Side-chain changes in a minibinder against a peptidase M41 domain

The starting design is a 68-residue minibinder that rests its second and third helices on a peptidase M41 domain-containing protein from Kutzneria and pairs a short strand with the target's sheet. All structures and binding effects here are computed estimates, which experiments would have to confirm.

Target sequence: MSRNRADVEDVRPIVAAHEVGHLIAFQLADVKIIEVRLFGSRIRAEGYVQADVDPPRDAAQAHAVLVGVFAGVAAGHRWCDRHGLTHLVGEDVHDRVAYRDLRRKPLFRDVDRAEAVADARRLVRRHWSRIERLAPVLAARGFLPPDAS

Starting binder: MEKLIKIFKKMTPETQKQLIRLLESIASNPSDNISVDAAGSGSGFMEIVNALKKDKEKVREFVKIVKQ

The predicted pose of the binder on its target:
Amino acid sequence: MSRNRADVEDVRPIVAAHEVGHLIAFQLADVKIIEVRLFGSRIRAEGYVQADVDPPRDAAQAHAVLVGVFAGVAAGHRWCDRHGLTHLVGEDVHDRVAYRDLRRKPLFRDVDRAEAVADARRLVRRHWSRIERLAPVLAARGFLPPDAS
Amino acid sequence: MEKLIKIFKKMTPETQKQLIRLLESIASNPSDNISVDAAGSGSGFMEIVNALKKDKEKVREFVKIVKQ
């Protein structure tokens, strides 16, 4: 991938912002969020959002769910950009698997990928103050309630 | 299965606990879920999740094996 200096001193805030991006987008998609967690060391942190996203009720919800799949990287990238940090290598790998799994299913297959990506970036910008506030809480606590606001 | 167990055994106890927690949640949920993760980890956490999440019987089998 990149030959840049890759080791950020603490990746937990970046991972946290990524997961909060998912959380907020899935809340706005009106899907059931089961769990939001972050764990691991400062240099090897991992996190996830578990949500019940299939089947969607209609085309609008399908679009909103895929916006949510892209909102993690959008939030993590914006966090890095605003804090002068290099983006994490391979940050999008697992979210691309999630997209691939959904994109062939009814309603999801009709969502325009480029539009969902653009919407994810707009959503992250619109909700940036929430992401910036909640990411440190997730990083410190290791979890957030599904209804965090 | 054997590959995933080898990956699991190299994880820290904290990561193992979190993985078992997530897999048990997936297995007990009657509907499909999305699990997402930030990049930058070499633990194999999401590799195992993505390999198993579509087949709840394999999830249960994996959990049984690693819990002894």

The binder's second helix lies across target Glu35, Arg37, Phe39, Tyr48 and Gln50. Its strand runs beside target Val49, near the helix bearing His18, Glu19 and His22, and its third helix reaches from target Phe39 and Tyr48 to His94 and Asp101. Each candidate is made from, and compared with, the best design so far, called the current lead.

The first candidate, p.Gln18Asn in the second helix, ranks higher than the start and becomes the current lead. The shorter amide still hydrogen-bonds to target Arg37 and rests on Phe39. Contacts shift elsewhere, with binder Asn33 now meeting target Asp54, so the benefit may be indirect.

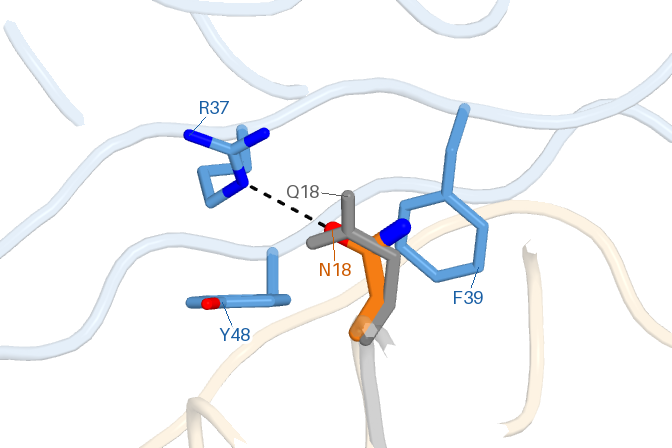
The p.Gln18Asn change, with the old side chain in gray, the new one in orange, and target Arg37, Phe39 and Tyr48 in blue. Each close-up shows one of several predicted models, with close polar atoms joined by dashes; only those that persist from model to model count as bonds in the text.

Together, p.Glu14Arg and p.Glu47Gly are expected to reduce affinity. Binder Arg14, in the second helix, stays on target Phe39 but loses the glutamate's hydrogen bond to the Gly40 backbone. Binder position 47 only grazes target His94 either way, though glycine may loosen the third helix. Either change could be responsible.

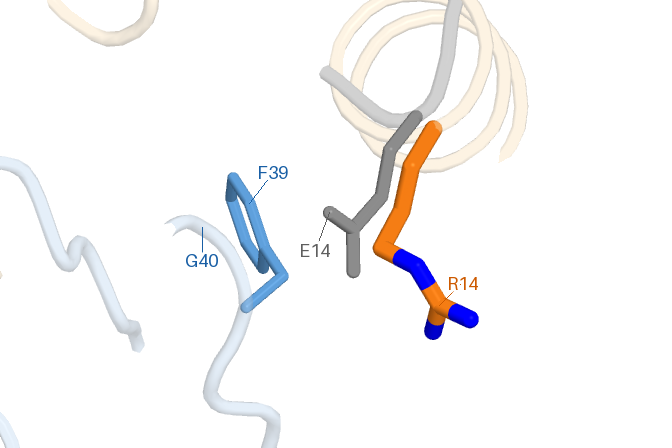
The p.Glu14Arg change beside target Phe39 and Gly40.

With p.Glu14Leu and p.Arg21Ile, the design ranks far lower. Both put hydrocarbon where the second helix makes polar contacts: Leu14 cannot hydrogen-bond to target Gly40, and Ile21 gives up the salt bridge to target Glu35. Their separate costs are unknown.

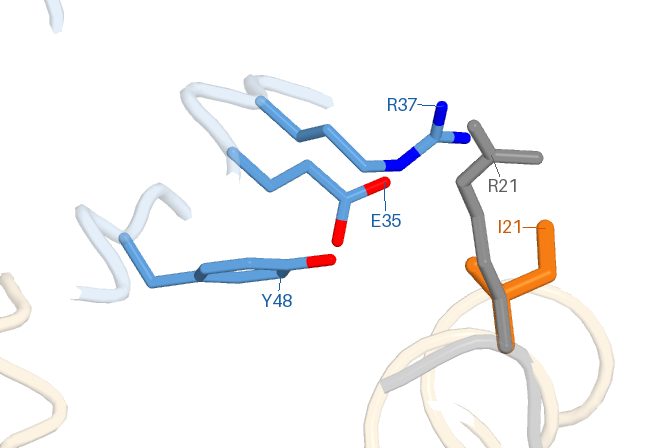
The p.Arg21Ile change with target Glu35, Arg37 and Tyr48.

On its own, p.Arg21Tyr is less likely to bind, by the model. The ring still lies against target Glu35 and Arg37 and removes a positive charge near the latter, but the lost salt bridge to Glu35 seems to outweigh that relief.

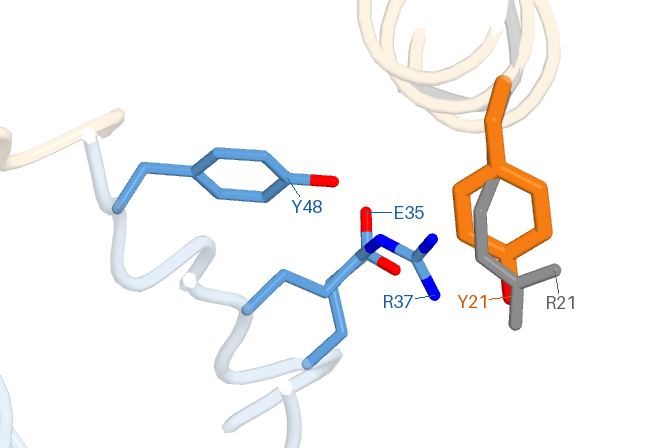
The p.Arg21Tyr change with target Glu35, Arg37 and Tyr48.

Combining p.Ala38Leu in the strand with p.Lys54Asn in a loop lowers the ranking. Alanine sits against target Tyr48, whereas leucine only brushes its neighbors, suggesting a poor fit. Binder Asn54 also forfeits the salt bridge to target Asp101, so the cause is not isolated.

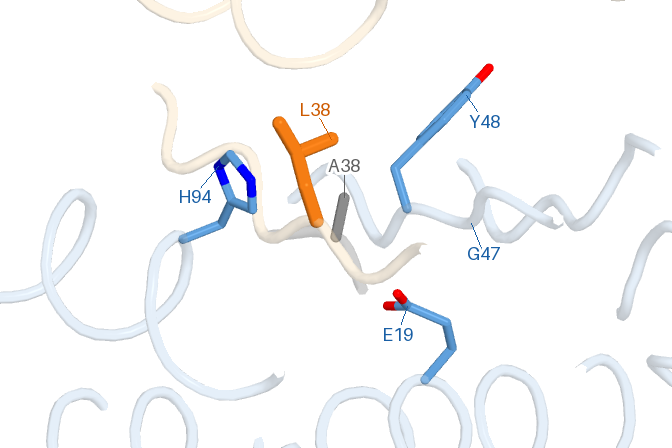
The p.Ala38Leu change among target Glu19, Gly47, Tyr48 and His94.

The second-helix pair p.Leu22His and p.Ser25Arg is expected to reduce affinity greatly. Binder His22 keeps leucine's contacts with target Tyr48 and Gln50 but is more polar. Binder Arg25 trades a hydrogen bond to target Gln50 for a salt bridge to Glu35, and binder Asn33 leaves target Asp54. A new salt bridge does not guarantee a better design.

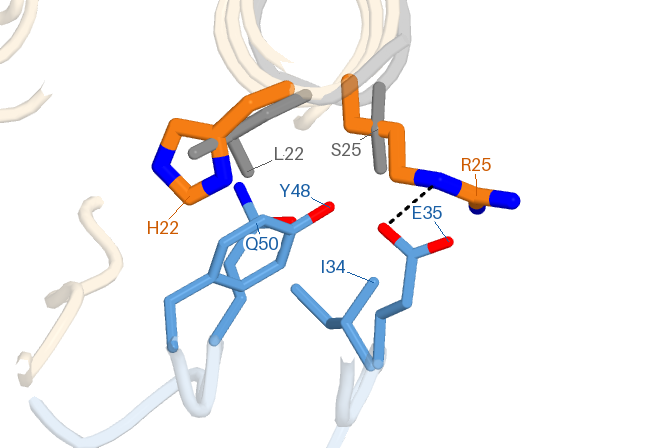
The p.Leu22His and p.Ser25Arg changes with target Ile34, Glu35, Tyr48 and Gln50.

The loop change p.Ser43Tyr ranks lower. Serine hydrogen-bonds to target Glu46, while tyrosine hardly reaches it, probably because the long ring carries its hydroxyl out of position.

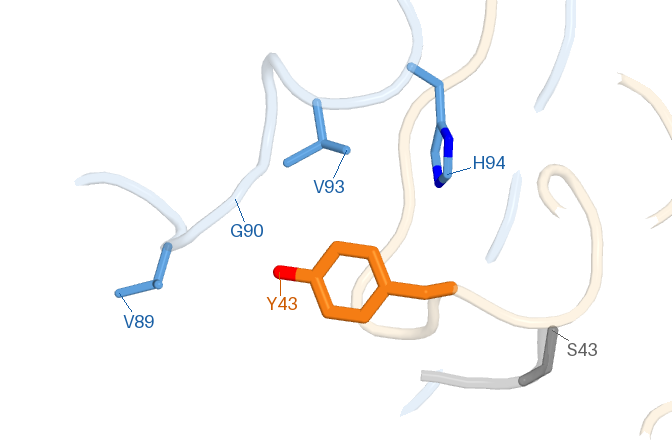
The p.Ser43Tyr change, with the old binder laid onto the new pose, near target Val89, Gly90, Val93 and His94.

In the strand, p.Asp37Phe is expected to enhance affinity and is carried forward. The aspartate touches target His22 and sits near the like charge of Asp95. Phenylalanine keeps the His22 contact and a backbone hydrogen bond to target Val49, and adds packing against Phe26, Val53, Val69, Ala98 and Leu102. Filling this hydrophobic pocket and removing the repulsion probably explain the gain, which comes even though binder Lys54 loses its salt bridge.

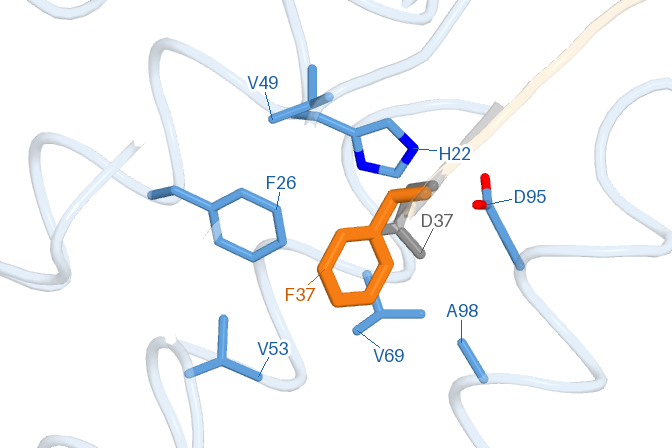
The p.Asp37Phe change among target His22, Phe26, Val49, Val53, Val69, Asp95 and Ala98.

Just past the strand, p.Ala39Leu ranks about level with the current lead and is not kept. Leucine preserves the backbone bonds to target Glu19 and Gly47 and additionally reaches Val15, Leu88 and Glu91, without evident benefit.

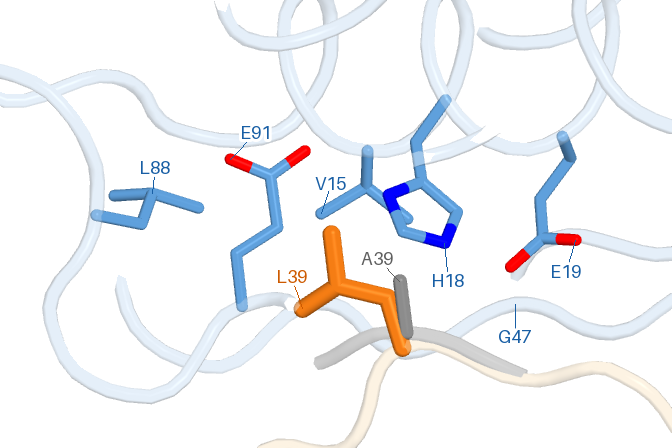
The p.Ala39Leu change with target Val15, His18, Glu19, Gly47, Leu88 and Glu91.

By the model, p.Phe37Arg is less likely to bind. Arginine still meets target His22, Phe26 and Val69 but loses Val53, Ala98 and Leu102, and its charge is presumably unwelcome in these nonpolar surroundings.

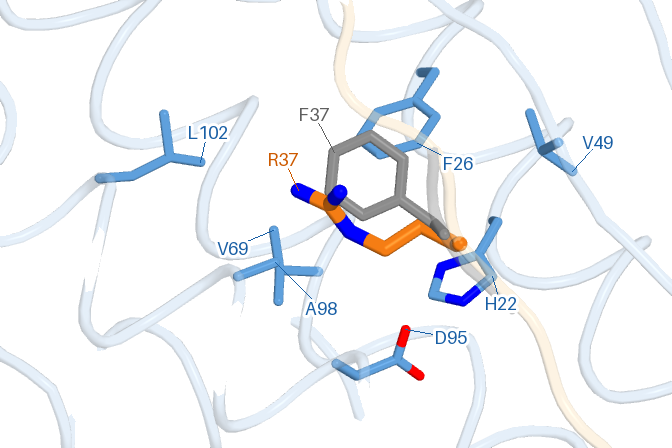
The p.Phe37Arg change among target His22, Phe26, Val69, Asp95, Ala98 and Leu102.

A candidate carrying p.Phe45Val and p.Glu47Gln, both in the third helix, ranks far lower. Valine keeps target Phe39 and touches Glu46 but loses Tyr48. Binder position 47 gives up only a glancing contact with target His94, making the missing ring the likelier cause.

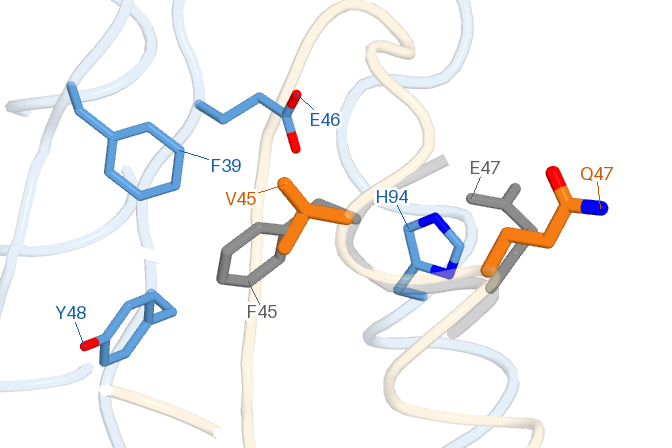
The p.Phe45Val and p.Glu47Gln changes with target Phe39, Glu46, Tyr48 and His94.

Reduced affinity is expected from p.Met46Phe, in the same helix. The ring retains target His94 and gains Tyr48, but binder Ala38 loses its own contact with that tyrosine. Flexible methionine may share the space better.

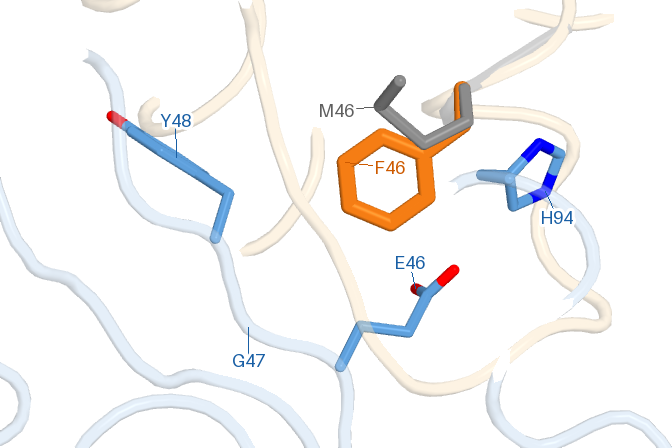
The p.Met46Phe change near target Glu46, Gly47, Tyr48 and His94.

The change p.Ser25His ranks lower. Histidine keeps the hydrogen bond to target Gln50, adds one to Glu35 and leans on target Ile34, yet binder Leu22 loses touch with Gln50. A larger residue here may disturb how the helix sits.

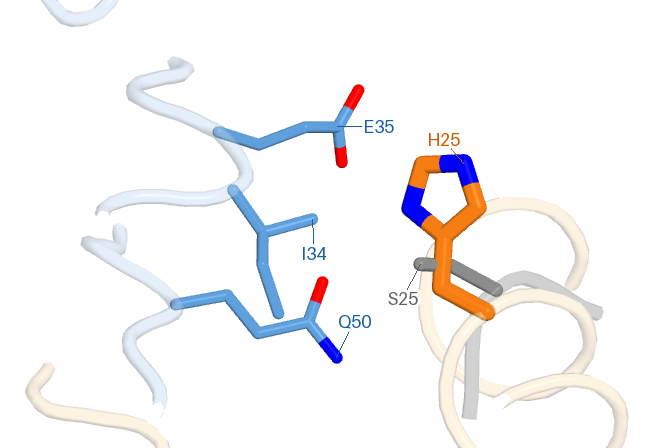
The p.Ser25His change beside target Ile34, Glu35 and Gln50.

Taken alone, p.Phe45Val is far less likely to bind, by the model. Phenylalanine spans target Phe39 and Tyr48, while valine reaches only Phe39. This change is therefore enough for a large drop without p.Glu47Gln, probably through lost aromatic packing.

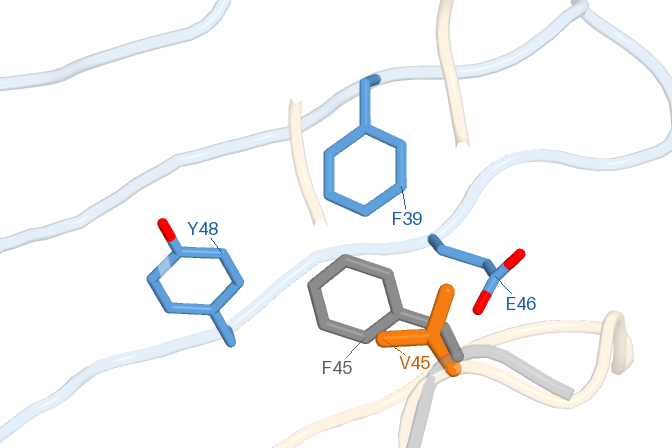
The p.Phe45Val change with target Phe39, Glu46 and Tyr48.

In the loop before the strand, p.Ile34Gln leaves expected affinity about unchanged, and the current lead stands. Isoleucine lies against target Ile34, Gln50 and Asp52. Glutamine keeps the first and hydrogen-bonds to the second, apparently an even trade.

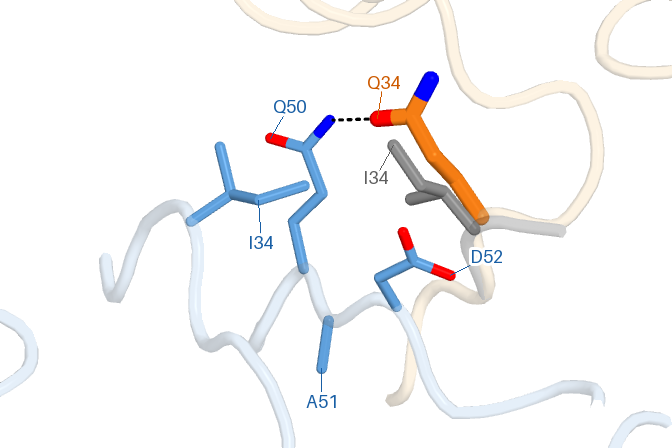
The binder's p.Ile34Gln change beside target Ile34, Gln50, Ala51 and Asp52.

With p.Ala38Arg, the design ranks lower. Arginine leaves target Tyr48, forms a salt bridge to Glu46 and touches His94, while binder Phe37 loses target Val53 and Leu102. As with leucine earlier, bulk seems to fit poorly, here at the expense of the neighboring ring.

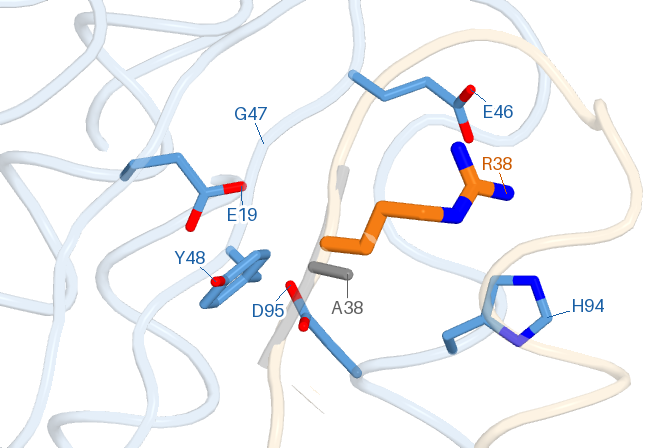
The p.Ala38Arg change among target Glu19, Glu46, Gly47, Tyr48, His94 and Asp95.

Pairing p.Asn18Trp with p.Ala39Asn is expected to reduce affinity. Tryptophan rests on target Arg37 and Phe39 without the amide's hydrogen bond, and binder Arg21 loses its packing. Binder Asn39 gains target Val15 but drops the backbone bond to Gly47. Neither change can be singled out.

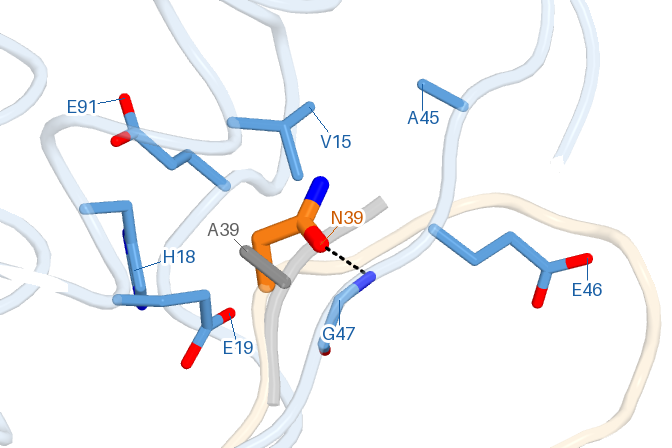
The p.Ala39Asn change with target Val15, His18, Glu19, Glu46 and Gly47.

The candidate with p.Phe37Trp ranks lower. Tryptophan keeps most of the pocket contacts but misses target Val53, and binder Ala38 comes off target Tyr48. The larger ring may push the strand out of its preferred seat.

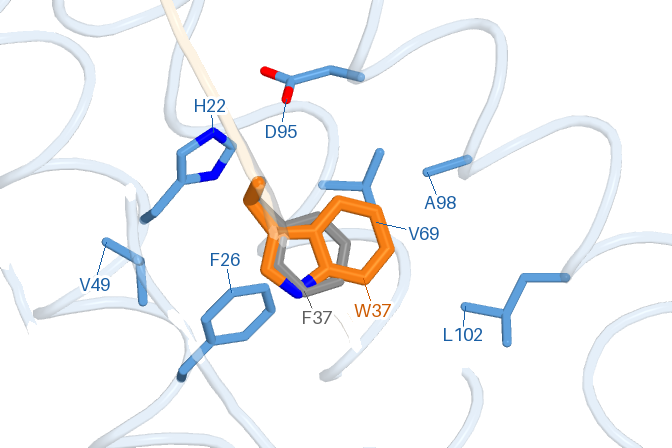
The p.Phe37Trp change among target His22, Phe26, Val49, Val69, Ala98 and Leu102.

With p.Asn29Gln in a loop and p.Lys53Ile in the third helix, the design is more likely to bind, by the model, and both changes are kept. Glutamine settles against target Ile34, which asparagine only grazes. Binder Ile53 has no lasting target contact, where lysine brushes target Asp101. The added packing may help, but other contacts are lost and neither change is tested alone.

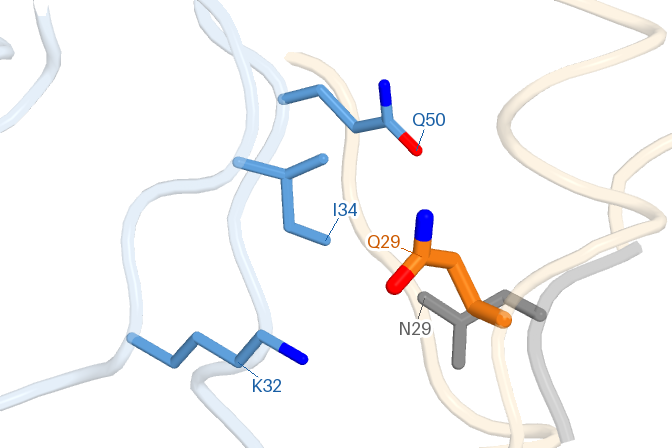
The p.Asn29Gln change near target Lys32, Ile34 and Gln50.

The best design overall carries p.Gln18Asn, p.Asn29Gln, p.Asp37Phe and p.Lys53Ile. It ranks far higher than the start, and its interface is predicted with confidence.

Final binder: MEKLIKIFKKMTPETQKNLIRLLESIASQPSDNISVFAAGSGSGFMEIVNALIKDKEKVREFVKIVKQ

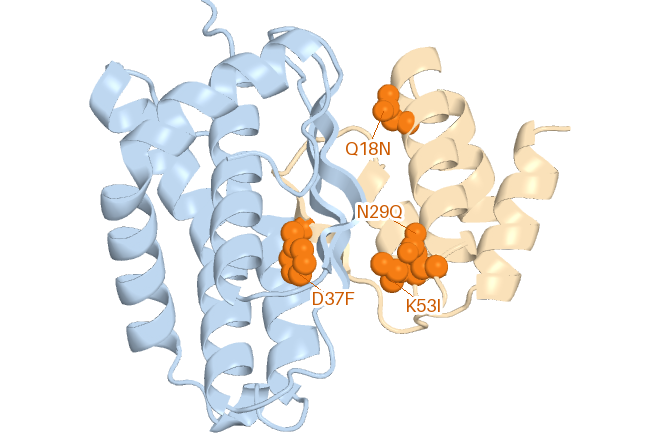
The final complex, with the target in pale blue, the binder in pale orange, and side chains that differ from the start as orange spheres.

The predictions favor a binder that pairs its strand with target Val49 and Ala51 and is anchored by phenylalanines. Binder Phe37 fills the pocket lined by target Phe26, Val53, Val69, Ala98 and Leu102, where aspartate, arginine and tryptophan all fare worse. Binder Phe45 spans target Phe39 and Tyr48, and shrinking it to valine is very costly.

Around these anchors, the predictions favor small binder residues at Ser25, Ala38 and Ser43, a short amide at 18 and flexible methionine at 46. Arginine is preferred at 21, although its salt bridge is absent from the final model. Support for binder Glu14, Leu22, Gln29 and Ile53 comes only from paired changes, while position 34 tolerates glutamine and 39 tolerates leucine. The things to avoid are charge in the hydrophobic pocket, loss of either anchoring ring, and bulk that gains contacts by unseating a neighbor.